Researcher: A phenylalanine juts from a helix of our target, a HEPN domain-containing protein from Archaea, in the middle of the site a nanobody is designed to cover.

The target sequence is: MNEYLLEAREELKRLEHIIYVSLKYSRTVDILINALNRLVSVFDLIIEAFLEQAKEQSRLDALPKSPALRATRVMELYPDDAELQKYMTFYGFLKMVLKLPQLKREEYRRHVTLIVELDHCTAEIDIDNLVNCERFAKDFFTYAWKTIVGLPEED

The starting nanobody, numbered sequentially along its chain, is: QVQLVESGGGLVQAGGSLRLSCAASGYISDDNAMGWFRQAPGKEREGVAAMVLNEFLILYADSVKGRFTISRDKGKNTVYLQMDSLKPEDTATYYCAASSNSIGFDNFDHWGQGTQVTVSS

How do they meet?

Modeller: The structures and outcomes here all come from computation, not measurement. That phenylalanine is the target's Phe93, part of a helical patch with Phe90, Cys133 and Phe136. The binder covers it mainly with CDR2, helped by Ile103 in CDR3. Alongside, binder residues 58, 60 and 62 form backbone hydrogen bonds with the target's Glu124, Thr122 and His120, running along a strand.

Researcher: What does p.Leu59Asn/p.Phe105Asn do to the binder?

Modeller: The modelled interface deteriorates sharply, and no reliable pose emerges. Leu59 in CDR2 and Phe105 in CDR3 normally rest on Ala123 and Cys121 of the target strand. Small polar amides probably cover those nonpolar side chains poorly, though either mutation could be responsible.

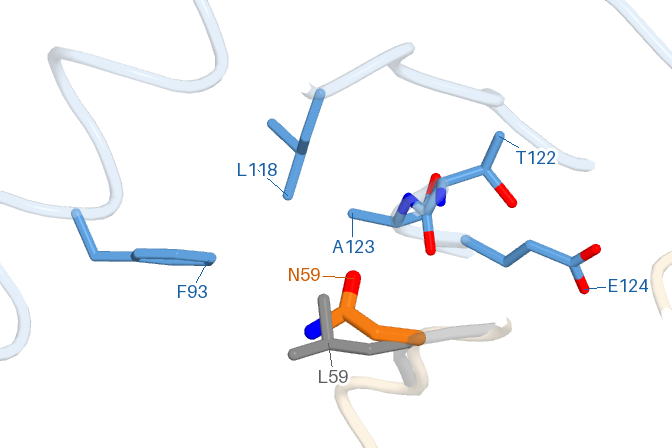
p.Leu59Asn laid onto the parent pose near target Ala123, with the old side chain gray, the new one orange and target residues blue. These views use one predicted model apiece and draw its polar contacts as dashes; a bond that most other predictions lack is treated as absent in the text.

Researcher: And p.Leu53Phe/p.Phe56Trp/p.Phe105Trp?

Modeller: The modelled interface is essentially unchanged. Phe53 adds the target's Thr89 to its contacts with Phe90 and Phe93, while Trp56 keeps Phe90 and Cys133 but loses Asn132 and Phe136. Trp105 stays on Cys121. The larger rings seem only to trade contacts.

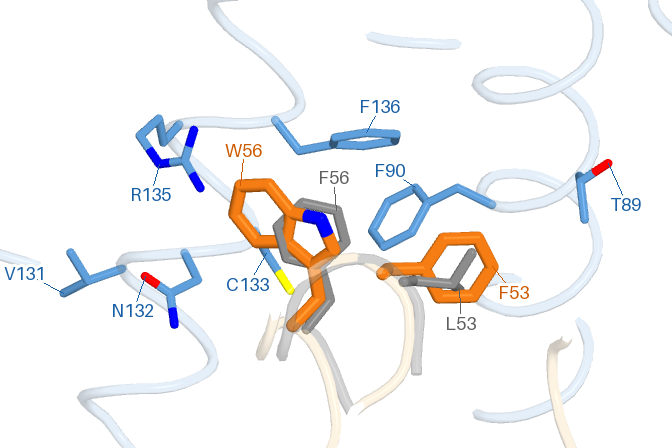
p.Phe56Trp and p.Leu53Phe beside target Thr89, Phe90, Cys133 and Phe136.

Researcher: What about p.Asn54Glu/p.Phe56Gly/p.Ile58Val?

Modeller: Here the modelled interface deteriorates, and the binder's placement is uncertain. Glycine removes the ring that lay against the target's Phe90, Asn132, Cys133 and Phe136, while glutamate puts a charge where Asn54 only grazed the surface. These CDR2 changes cannot be judged separately.

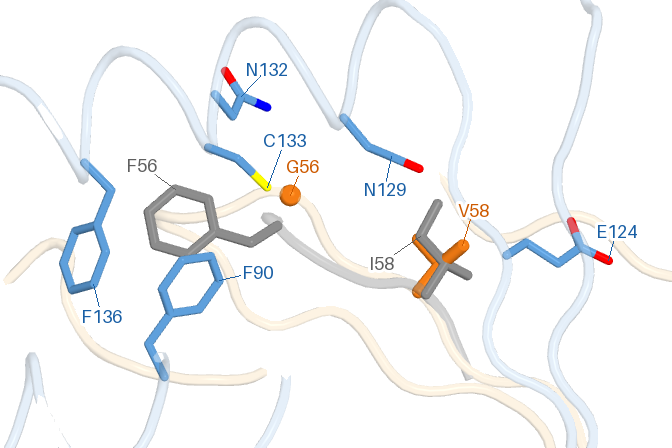
p.Phe56Gly and p.Ile58Val with target Phe90, Glu124, Cys133 and Phe136.

Researcher: How does p.Phe56Val/p.Ile58Val fare?

Modeller: The modelled interface improves, and this mutant becomes the parent sequence. Val56 reaches the target's Phe90, Asn132 and Cys133 with less bulk, giving up Phe136. Val58 retains the bond to Glu124, which uses only backbone atoms. Elsewhere, binder Asp31 and Lys65 gain salt bridges to target Lys86 and Glu117. The smaller side chains may let the loop settle differently.

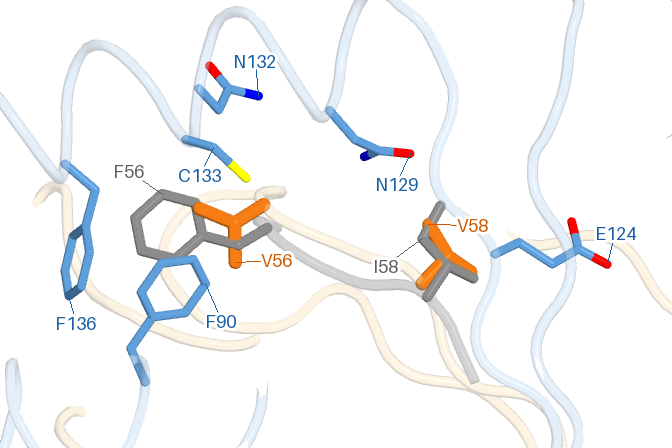
p.Phe56Val and p.Ile58Val near target Phe90, Glu124, Asn132 and Cys133.

Researcher: From that parent sequence, what does p.Asn54Trp/p.Glu55Ser give?

Modeller: The modelled interface holds level. Trp54 spreads over the target's Lys86, Thr89 and Phe136, far beyond the asparagine's reach. Ser55 keeps a backbone hydrogen bond to Asn132 but loses the one to Asn129, and binder Ile103 leaves Phe93. Gains and losses plausibly cancel.

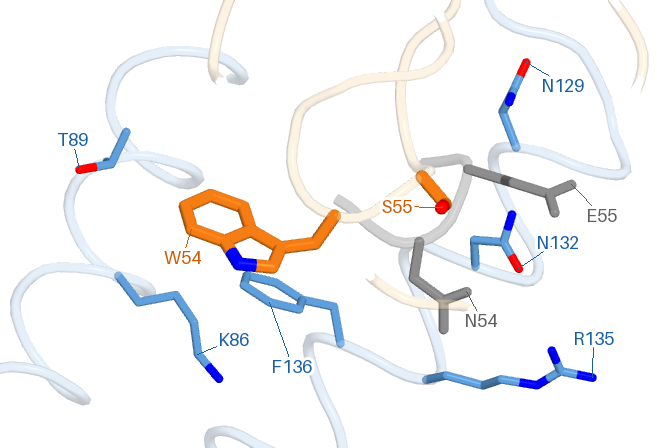
p.Asn54Trp and p.Glu55Ser with target Lys86, Thr89, Asn132 and Phe136.

Researcher: And p.Val56Lys/p.Leu57Tyr?

Modeller: The modelled interface deteriorates badly, leaving no dependable pose. Val56 sits against the target's Phe90 and Cys133, and Leu57 against Phe93. A charge and a bulky phenol may both be hard to bury in that mostly nonpolar patch.

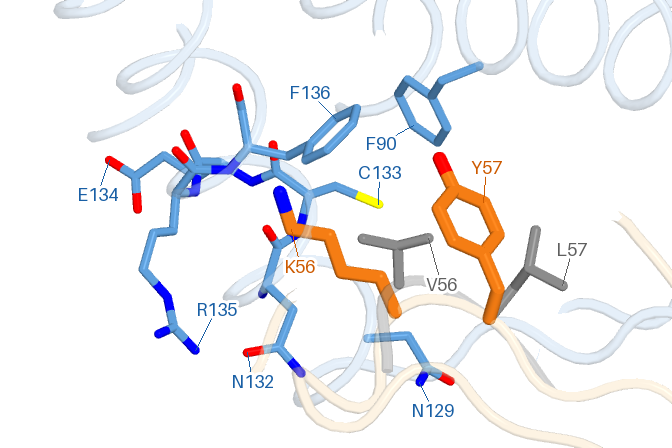
p.Leu57Tyr and p.Val56Lys laid onto the parent pose near target Phe90, Asn132 and Cys133.

Researcher: What happens with p.Leu53Met/p.Leu57Gln/p.Leu59Asp?

Modeller: There is a steep deterioration in the modelled interface, with no trustworthy placement. In the parent sequence, Leu53 covers the target's Phe90 and Phe136, Leu57 covers Phe93, and Leu59 covers Ala123. Methionine stays hydrophobic, so the likelier cost is moving glutamine and aspartate out of water onto nonpolar surfaces.

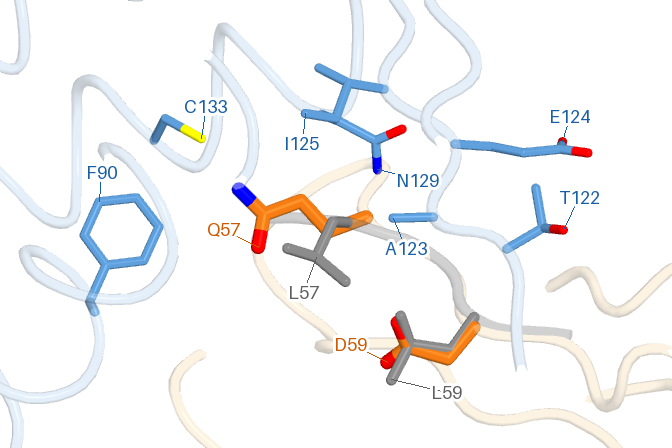
p.Leu57Gln and p.Leu59Asp laid onto the parent pose near target Phe90, Ala123 and Ile125.

Researcher: How about p.Val58Ile/p.Leu59Phe?

Modeller: The modelled interface stays much as it was. Ile58 makes the same backbone bond to the target's Glu124, and Phe59 extends from Ala123 to Phe93 and Leu118. A plain ring evidently fits, but its wider reach brings no clear advantage, so the parent sequence stands.

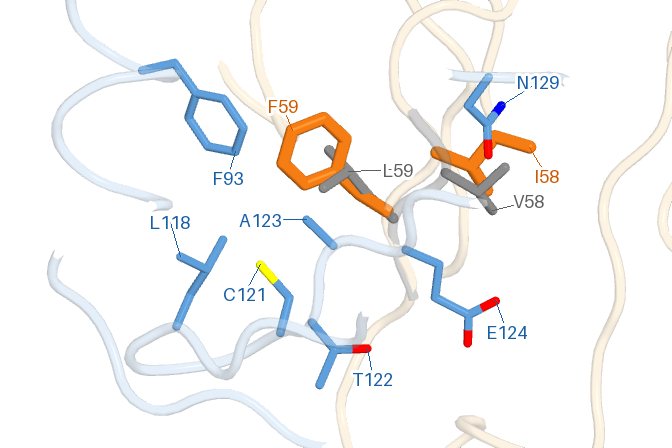
p.Leu59Phe and p.Val58Ile beside target Phe93, Leu118, Ala123 and Glu124.

Researcher: And p.Asp31Val/p.Leu59Trp?

Modeller: A large deterioration of the modelled interface follows, and the pose is unresolved. Valine in CDR1 cannot make Asp31's salt bridge to target Lys86. Tryptophan may also exceed the space over Ala123 that accommodates leucine or phenylalanine.

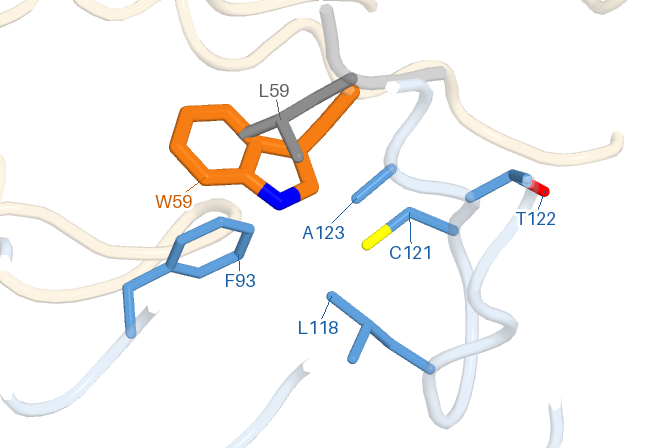
p.Leu59Trp near target Phe93, Leu118, Cys121 and Ala123.

Researcher: What of p.Asn54Glu/p.Val56Gly/p.Ile103Phe?

Modeller: The modelled interface deteriorates greatly, again without a credible pose. Glycine strips away Val56's packing on the target's Phe90, Asn132 and Cys133, and a ring replaces Ile103 against Thr89 and Phe93. Glu54 with Gly56 has now fared poorly twice, but nothing separates their effects.

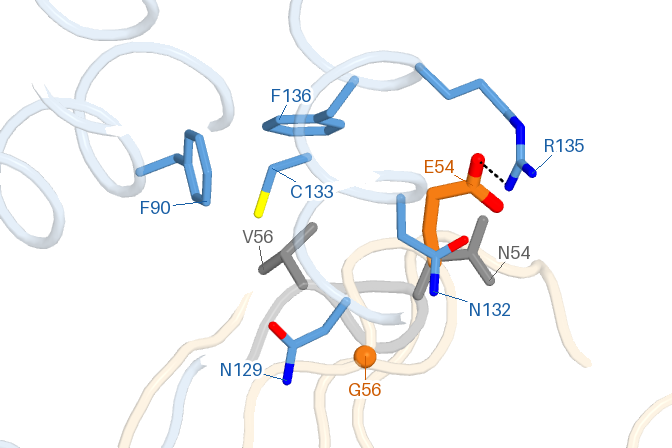
p.Val56Gly and p.Asn54Glu with target Phe90, Asn132, Arg135 and Phe136.

Researcher: What does p.Val56Phe/p.Leu59Tyr do?

Modeller: It makes the modelled interface deteriorate severely, with no reliable arrangement of the chains. Phe56 restores the starting ring near the target's Phe90 and Cys133. Since that ring and Phe59 each allowed a pose before, tyrosine's hydroxyl near the nonpolar Ala123 is a suspect, although the combination could be at fault.

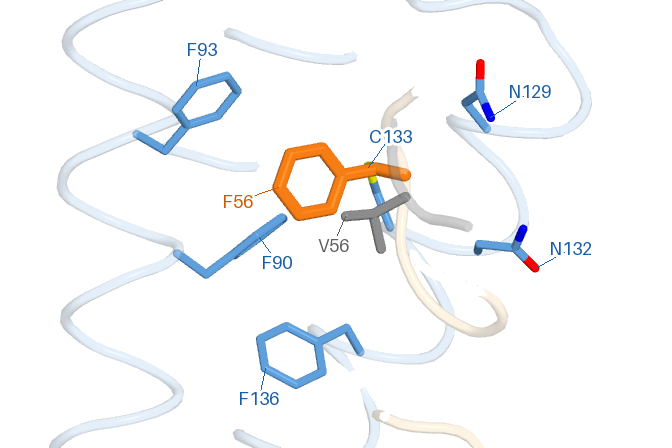
p.Val56Phe near target Phe90, Asn132, Cys133 and Phe136.

Researcher: And p.Leu53Phe/p.Glu55Ile/p.Val56Phe?

Modeller: The modelled interface deteriorates. Ile55 takes over the target's Phe90 and Phe136 from residue 53, which no longer has a stable contact. Glu55's backbone bonds to Asn129 and Asn132 disappear, and Phe56 bonds to Asn129 instead of packing. The added hydrophobic bulk appears to rearrange the loop without seating either ring.

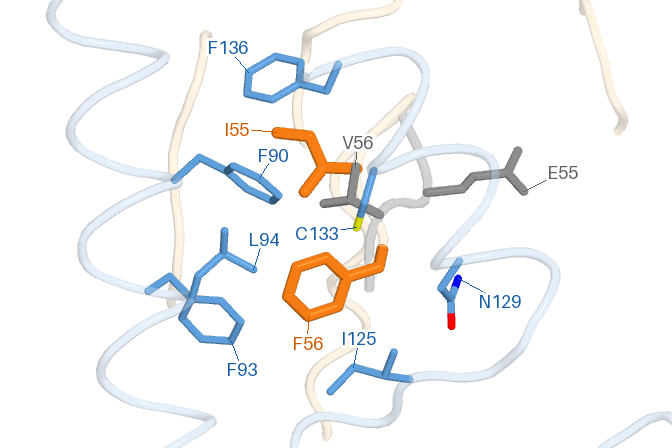
p.Val56Phe and p.Glu55Ile beside target Phe90, Asn129, Cys133 and Phe136.

Researcher: What comes of p.Asn54Asp/p.Leu57Ile?

Modeller: The modelled interface improves substantially, making this the new parent sequence. Where Asn54 hardly made contact, Asp54 forms a salt bridge with the target's Lys86 and lies against Phe136, despite the like charge of Asp139 nearby. Ile57 touches Phe90 as well as Phe93, perhaps because branching closer to the backbone suits this spot. Binder Val56 also gains a backbone bond to Asn129. Either mutation could drive the gain.

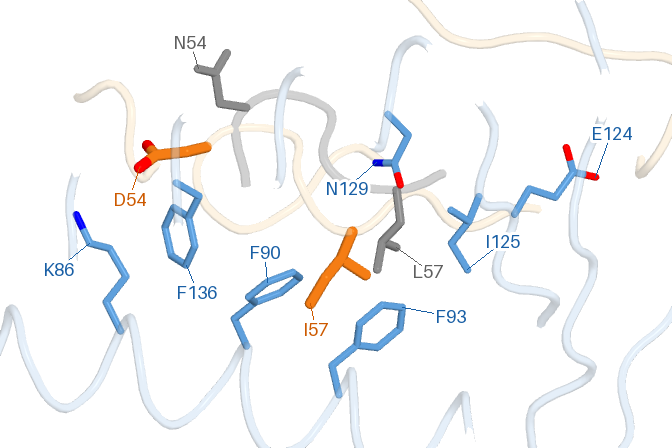
p.Leu57Ile and p.Asn54Asp with target Lys86, Phe90, Phe93 and Phe136.

Researcher: On that background, what about p.Val56Ser/p.Ile57Met?

Modeller: The modelled interface deteriorates by a wide margin. Ser56 keeps only the target's Cys133, losing Phe90, Asn132, Phe136 and the backbone bond to Asn129. Flexible Met57 holds Phe93 but swaps Phe90 for Ile125. Both positions thus leave Phe90, which may contribute to the decline.

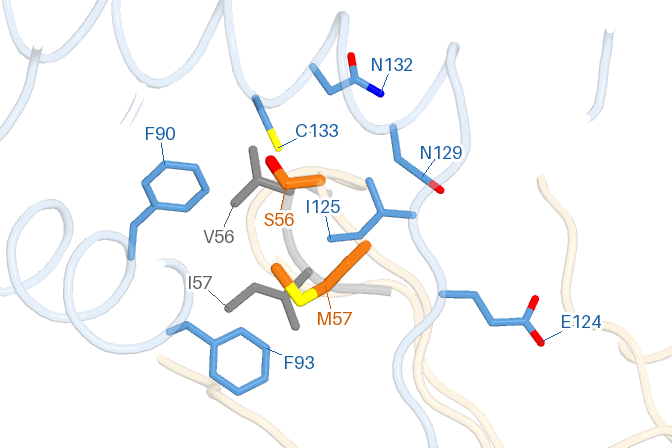
p.Val56Ser and p.Ile57Met near target Phe90, Phe93, Ile125 and Cys133.

Researcher: And p.Asp54Gly/p.Leu59Ile?

Modeller: With these the modelled interface deteriorates. Gly54 loses the target's Lys86 and Phe136, while Ile59 touches Cys121 and Ala123 just as leucine does. The visible loss is at 54, where glycine might also loosen the loop, but an effect of isoleucine's shape is not excluded.

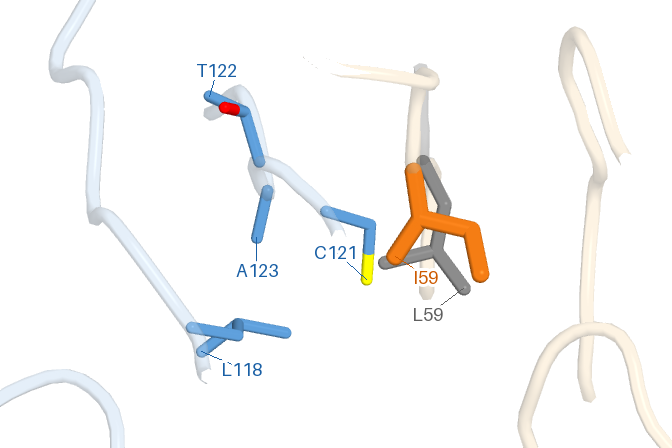
p.Leu59Ile beside target Leu118, Cys121, Thr122 and Ala123.

Researcher: How does p.Asp31Ala/p.Asp54Asn compare?

Modeller: The modelled interface shows no real change. Both salt bridges to the target's Lys86 vanish: Ala31 has no lasting contact, and Asn54 only brushes Lys86 and Phe136. Those charge pairs therefore look dispensable, perhaps because water competes for them. This points to Ile57, still present, as an important part of the earlier gain. The parent sequence keeps both aspartates.

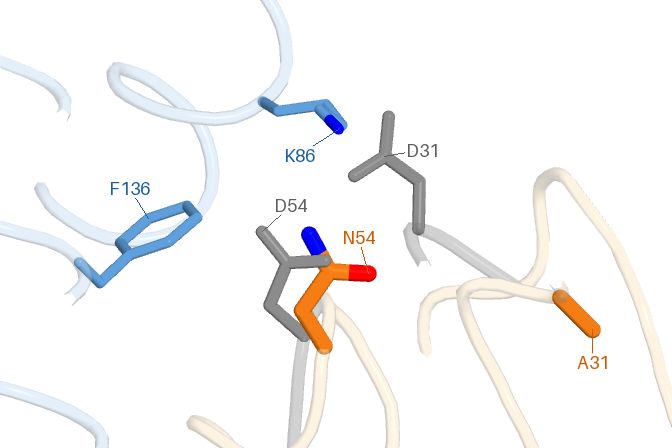
p.Asp54Asn and p.Asp31Ala with target Lys86 and Phe136.

Researcher: What does p.Val52Leu/p.Glu55Gln/p.Val56Gly give?

Modeller: The modelled interface improves, and all three mutations enter the parent sequence. The pose shifts. Leu52 reaches the target's Phe93, where valine had no steady contact. Gln55 lies on Phe90 and Cys133, with backbone bonds to both Asn129 and Asn132, where Glu55 bonded only to Asn129. Gly56 loses valine's packing but keeps its own bond to Asn129. Binder Leu53 leaves Thr89 and Phe90, while Ile57 gains Ile125 and Asn129. Glycine may work here because neutral glutamine takes over the surface it vacates, though no mutation is isolated.

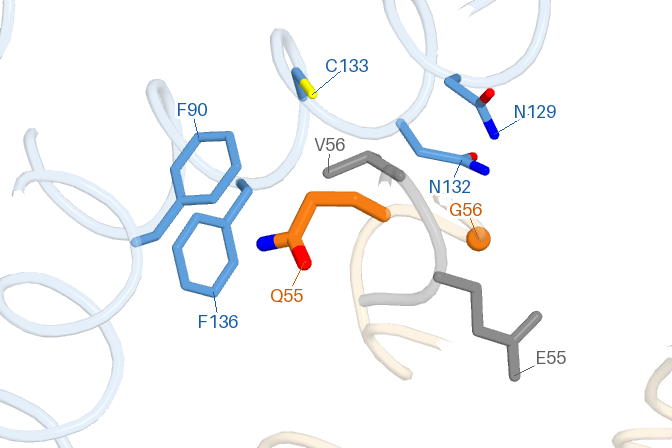
p.Val56Gly and p.Glu55Gln near target Phe90, Asn129, Asn132 and Cys133, with the old binder laid onto the new pose.

Researcher: Which design is best overall?

Modeller: That one. It carries p.Val52Leu/p.Asn54Asp/p.Glu55Gln/p.Phe56Gly/p.Leu57Ile/p.Ile58Val relative to the start, and its modelled interface is confidently predicted and greatly improved.

Its sequence is: QVQLVESGGGLVQAGGSLRLSCAASGYISDDNAMGWFRQAPGKEREGVAAMLLDQGIVLYADSVKGRFTISRDKGKNTVYLQMDSLKPEDTATYYCAASSNSIGFDNFDHWGQGTQVTVSS

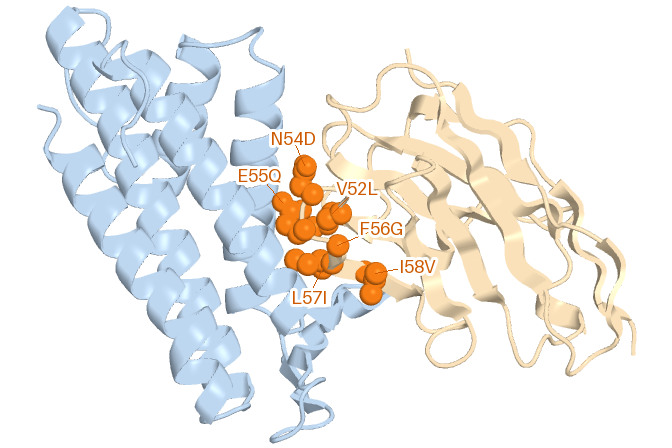
The whole final complex, target pale blue and binder pale orange, with side chains that differ from the start as orange spheres.

Researcher: So what does this target want from a binder?

Modeller: The predictions favor backbone pairing along its strand, from binder Val58, Tyr60 and Asp62 to target Glu124, Thr122 and His120, with hydrophobic cover on Ala123 and Cys121 from Leu59 and Phe105. Around target Phe93 they favor aliphatic side chains: Leu52, Ile103 and especially Ile57.

At the target's Asn129 and Asn132 they favor backbone hydrogen bonds, with Phe90 and Cys133 covered either by Val56 or by Gln55 beside Gly56. Position 54 accepts aspartate or asparagine, and salt bridges to Lys86 appear optional.

Though always alongside other mutations, the predictions disfavor asparagine, aspartate, tyrosine or tryptophan at 59; glutamine, tyrosine or methionine at 57; lysine or serine at 56; and glutamate or glycine at 54. Larger aromatic rings bring no predicted gain, so close fit appears to matter more than bulk.